Mutations in a minibinder against a plasmid maintenance system killer protein

The starting design is a 67-residue minibinder with two helices, set against a bacterial plasmid maintenance system killer protein.

Target sequence: MPQKYKDKRTAKFAAGDRVKKFQAFERQAYKRLEILEAAPNKESLIALPSNHFEALSGDRKGQYSIRINDKWRICFEWTETENRPFNIEIVDYH

Starting design: SPETAGETDEEFRRRYREKKPEREKLQRERDRLERRLREEAGELSDEEKRRIRREIDEIQQQIIGLV

The binder's opening loop and first helix run past target Gly16, along the helix spanning target Glu26 to Ala38, and on to target Pro40. The second helix returns alongside, adding mostly nonpolar contacts. All structures here are models, so every effect on binding is a prediction rather than a measurement. Each variant is compared with the working design, the best one so far.

1. Q: What does Y16G, in the first helix, do? A: Computed binding goes down, and the mutation is dropped. Binder Tyr16 rests against target Gly16 and Tyr30, whereas glycine offers only a backbone hydrogen bond to that Tyr30. New salt bridges appear elsewhere, but they apparently cannot make up for the missing ring.

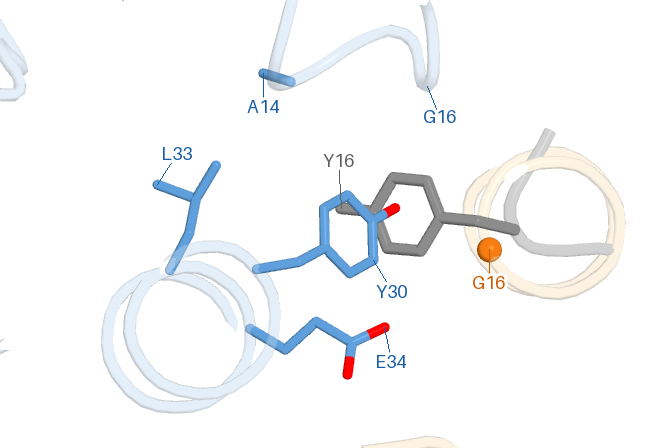
Y16G near target Gly16, Tyr30 and Glu34, with the old side chain gray, the new residue orange and target residues blue. Each close-up shows one of several predicted models, with close polar atoms joined by dashes; a bond that most other predictions lack is treated as absent in the text.

2. Q: How does Q27K, farther along that helix, fare? A: Computed binding goes up, and Q27K joins the working design. Binder Gln27 hydrogen-bonds to the backbone of target Glu37. Lysine lies against that residue and forms salt bridges with both it and target Glu34. A positive charge plausibly suits this acidic patch, though the bridges need not be the cause of the gain.

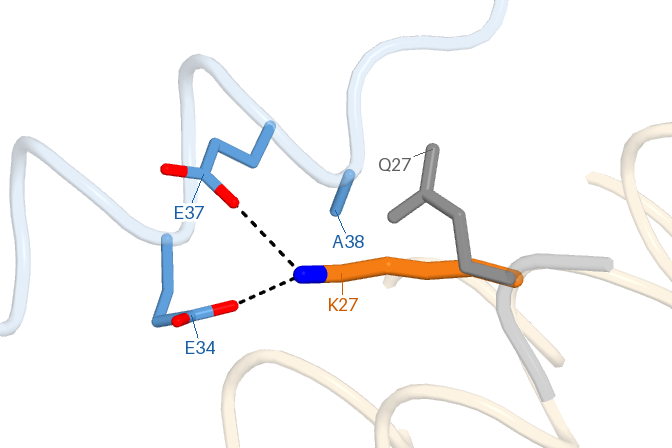
Q27K beside target Glu34, Glu37 and Ala38.

3. Q: What follows from R30K in the first helix? A: Computed binding stays about level, so binder Arg30 remains. Arginine hydrogen-bonds to the backbones of target Ala38 and Ala39 and touches target Pro40. Lysine keeps only the bond and packing at Ala38, suggesting that another long, positive side chain can serve here.

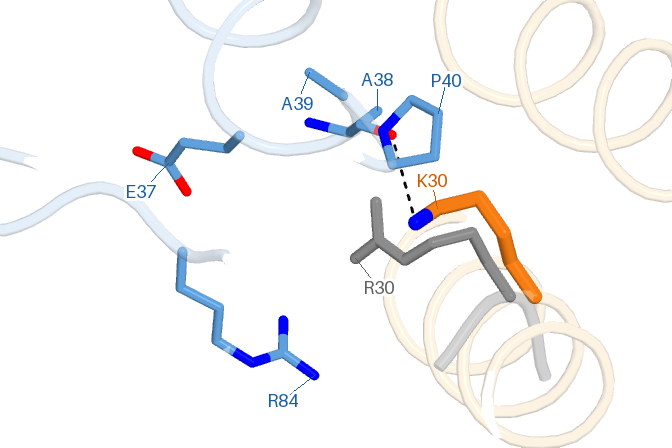
R30K with target Ala38, Ala39, Pro40 and Arg84.

4. Q: What about R13Q+R17N, a turn apart in the first helix? A: Computed binding goes down sharply, and both arginines stay. Binder Gln13 hydrogen-bonds to target Gly16 and Tyr30 but lacks the arginine's salt bridge to target Glu26. Binder Asn17 keeps the bond to target Gly16 while losing touch with target Ala15. The lost bridge is a likely cause, although neither mutation is tested alone.

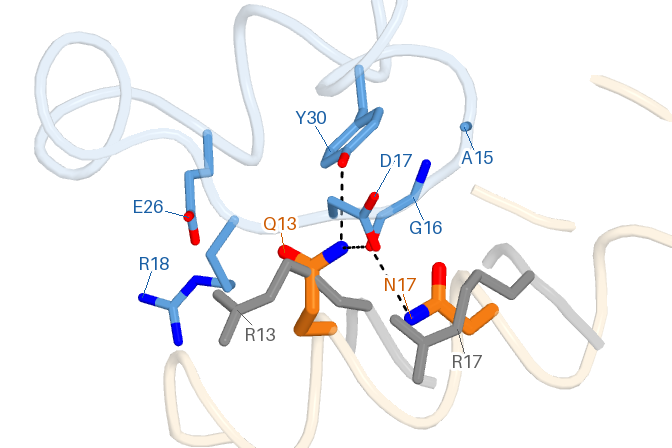
R13Q+R17N among target Ala15, Gly16, Arg18, Glu26 and Tyr30.

5. Q: How does K27N, in the first helix, compare? A: There is little change in computed binding, and binder Lys27 is retained. Asparagine gives up the salt bridges to target Glu34 and Glu37 and only grazes target Glu37 and Ala38. Those bridges therefore seem dispensable, and the contacts do not explain why asparagine matches lysine when glutamine does not.

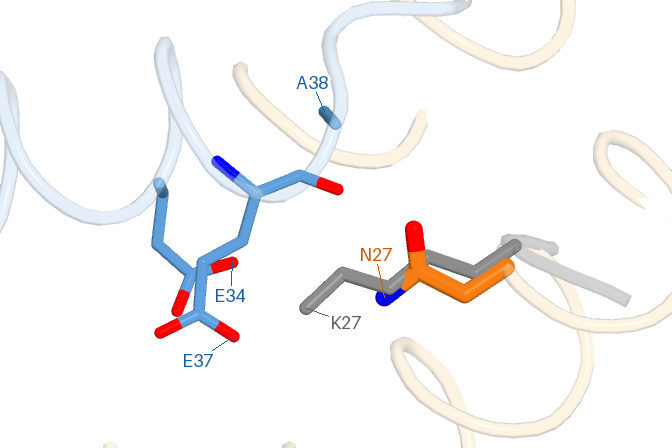
K27N beside target Glu34, Glu37 and Ala38.

6. Q: What happens with R23N, midway along the first helix? A: Computed binding falls a long way, so the variant is set aside. Binder Arg23 lies against target Glu34 and forms a salt bridge with it, while the short, neutral asparagine finds no lasting partner. Binder Tyr16 also loses its hold on that glutamate. Both reach and charge probably matter here.

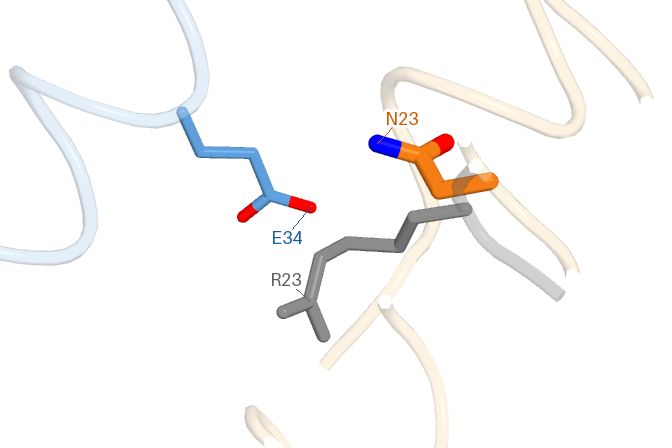
R23N opposite target Glu34.

7. Q: What is the effect of T8S in the opening loop? A: Computed binding is essentially unchanged, and binder Thr8 stays. Either residue makes a backbone hydrogen bond to target Arg27, which presumably has no need of threonine's extra methyl group.

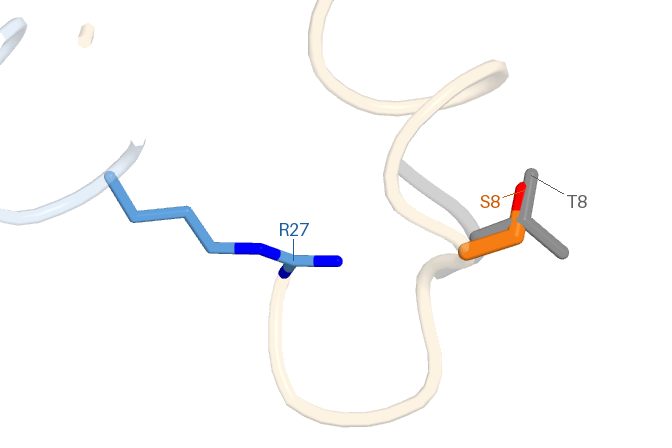
T8S next to target Arg27.

8. Q: How does E7L+E34L, in the opening loop and first helix, fare? A: The pair sends computed binding up, and both mutations are carried forward. Binder position 7 keeps its backbone bond to target Arg27. At binder position 34, leucine loses glutamate's hydrogen bond to target Asn41 but still meets target Pro40. A nonpolar side chain may suit the proline ring better, though the credit cannot be divided.

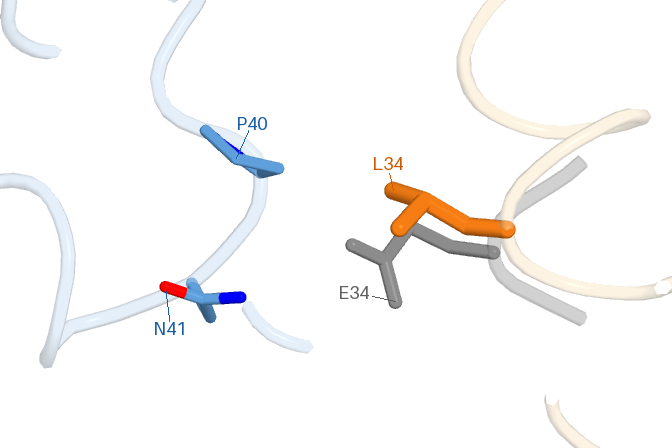
E34L with target Pro40 and Asn41.

9. Q: What does L7Q+Y16M, in the same loop and helix, do? A: Computed binding drops steeply, and neither mutation is kept. Methionine still touches target Tyr30 but loses the tyrosine's packing and hydrogen bond with target Glu34. Binder Gln7 trades the backbone bond to target Arg27 for packing, and binder Asp9 loses its salt bridge to that arginine. Either mutation could be responsible.

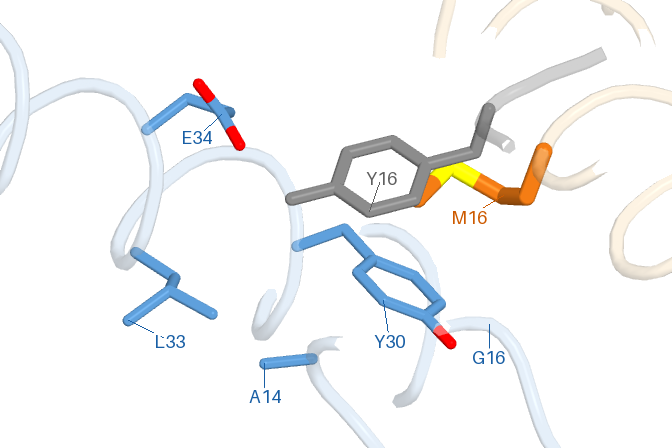
Y16M near target Tyr30, Leu33 and Glu34.

10. Q: What comes of F12L, early in the first helix? A: Computed binding goes down, so binder Phe12 remains. Leucine meets the same target residues, Arg27 and Tyr30, but binder Asp9 loses its contact with target Glu26 and its bridge to target Arg27. The broad aromatic ring may seat this end of the helix better.

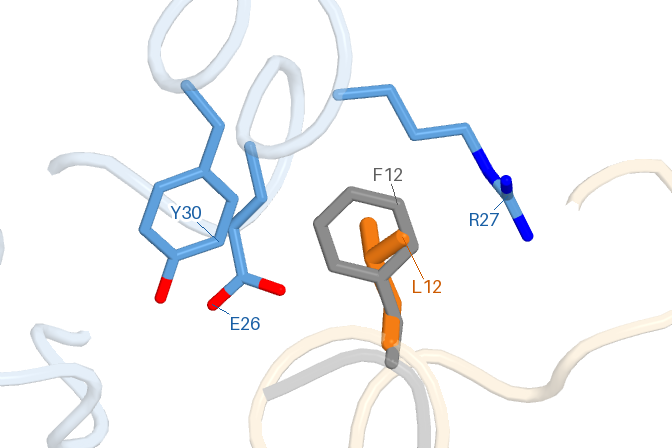
F12L against target Glu26, Arg27 and Tyr30.

11. Q: How does R17S+L34M, both in the first helix, compare? A: It lowers computed binding and is discarded. Binder Arg17 touches target Gly16 and bonds to its backbone, whereas serine bonds to the backbone of target Ala15. Methionine, like leucine, sits on target Pro40. Binder Tyr16 also loses its hydrogen bond to target Glu34, hinting at a wider shift that cannot be assigned to one mutation.

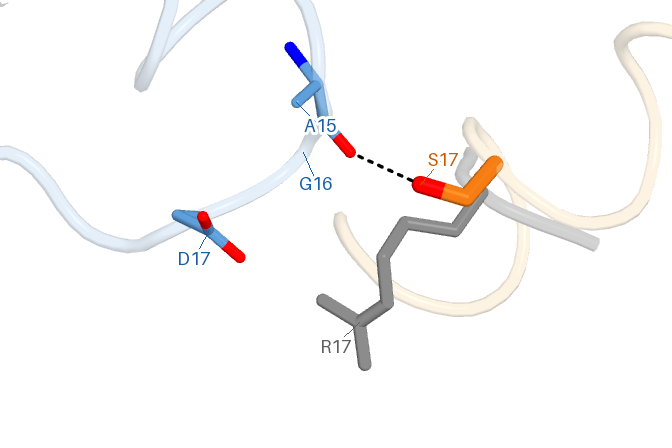
R17S beside target Ala15, Gly16 and Asp17.

12. Q: What happens with R30Y in the first helix? A: A large fall in computed binding leaves binder Arg30 in place. Tyrosine still contacts target Ala38 and Pro40, but the backbone hydrogen bonds move from target Glu37 and Ala38 to Ala38 and Ala39. Binder Arg23 and Lys27 lose some packing. Since lysine is tolerated, the rigid ring or the missing charge may be at fault, though the contacts hardly explain so large an effect.

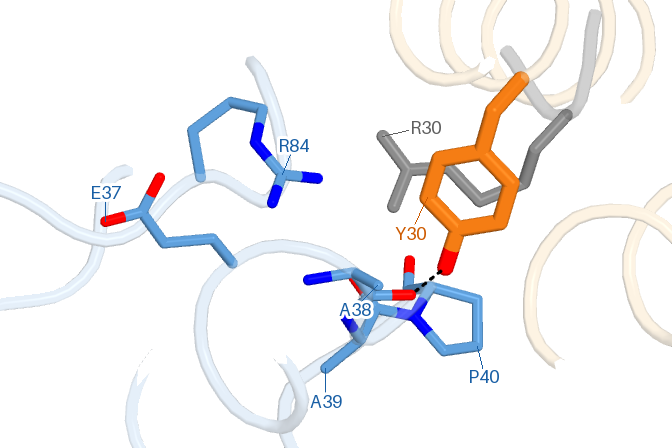
R30Y with target Glu37, Ala38, Ala39 and Pro40.

13. Q: What is the effect of F12I in the first helix? A: Computed binding goes far down, and the mutation is dropped. Isoleucine still touches target Arg27 and Tyr30. However, that arginine loses its bonds to binder Leu7 and Asp9 and engages binder Thr4 instead. As with leucine, the missing ring probably matters, and isoleucine's branching near the backbone may fit the helix poorly.

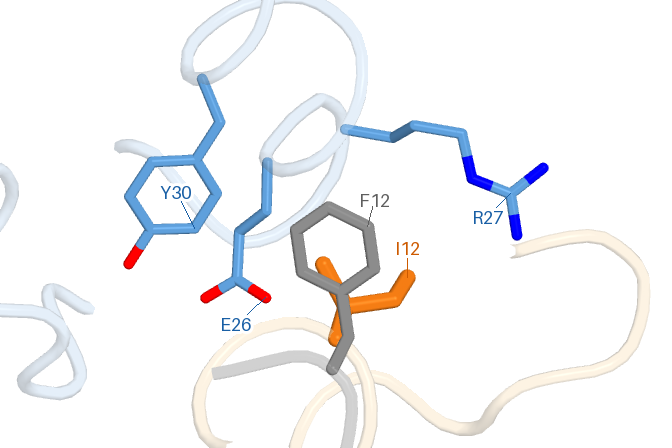
F12I against target Glu26, Arg27 and Tyr30.

14. Q: What does Q60V, in the second helix, do? A: Computed binding rises, and the working design takes on the valine. Binder Gln60 touches target Pro40, while valine contacts both target Ala38 and Pro40. A compact hydrophobic side chain seems a better match for this small nonpolar patch.

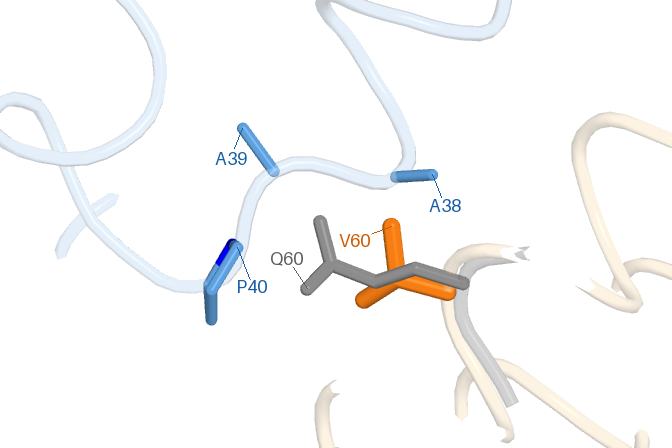
Q60V near target Ala38, Ala39 and Pro40.

15. Q: How does I64F, near the end of the second helix, fare? A: Computed binding goes down, so binder Ile64 stays. Phenylalanine keeps the contact with target Ile35 but loses the backbone bond to target Lys31. Binder Val60 and Val67 also part from target Pro40 and Tyr30, respectively, as though the bulky ring pushes the helix away.

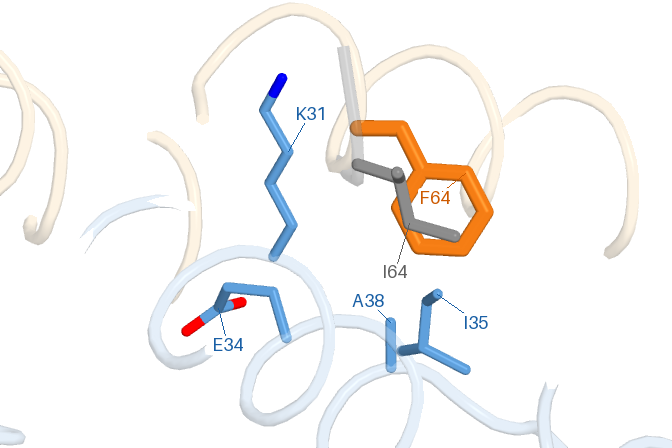
I64F among target Lys31, Glu34, Ile35 and Ala38.

16. Q: What about I64T at the same site? A: Computed binding holds roughly steady, and the working design is unchanged. Threonine preserves both the backbone bond to target Lys31 and the contact with target Ile35. It branches as isoleucine does, so compact shape may matter more here than hydrophobicity.

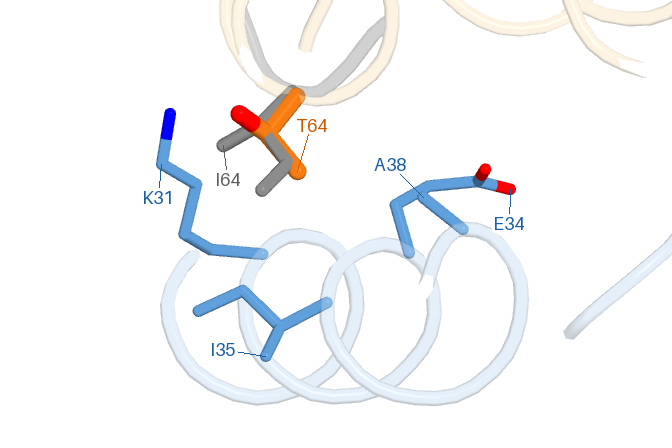
I64T among target Lys31, Glu34, Ile35 and Ala38.

The best design overall carries E7L+Q27K+E34L+Q60V. Its computed binding is far above that of the start, and its interface is predicted with confidence.

Final design: SPETAGLTDEEFRRRYREKKPEREKLKRERDRLLRRLREEAGELSDEEKRRIRREIDEIVQQIIGLV

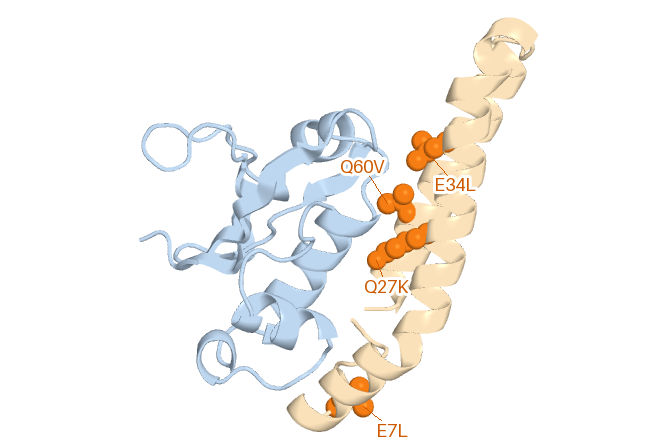
The final complex, with the target pale blue, the binder pale orange and the side chains changed from the start as orange spheres.

Against this target, the predictions favor aromatic residues at binder positions 12 and 16, covering target Arg27, Tyr30 and Glu34, and a long, positive side chain at binder position 23 to pair with that glutamate. They also favor keeping binder Arg13 and Arg17, tested only in paired mutations, near target Glu26 and Gly16. Binder position 30 takes arginine or lysine, and position 27 lysine or asparagine. Around target Ala38 and Pro40, the models prefer nonpolar residues: binder Val60 and, less certainly, Leu34. Binder position 64 suits a compact, branched side chain. The predictions argue against removing the aromatic rings, swapping the arginines at binder positions 13, 17 and 23 for shorter neutral residues, or placing bulky rings at binder positions 30 and 64.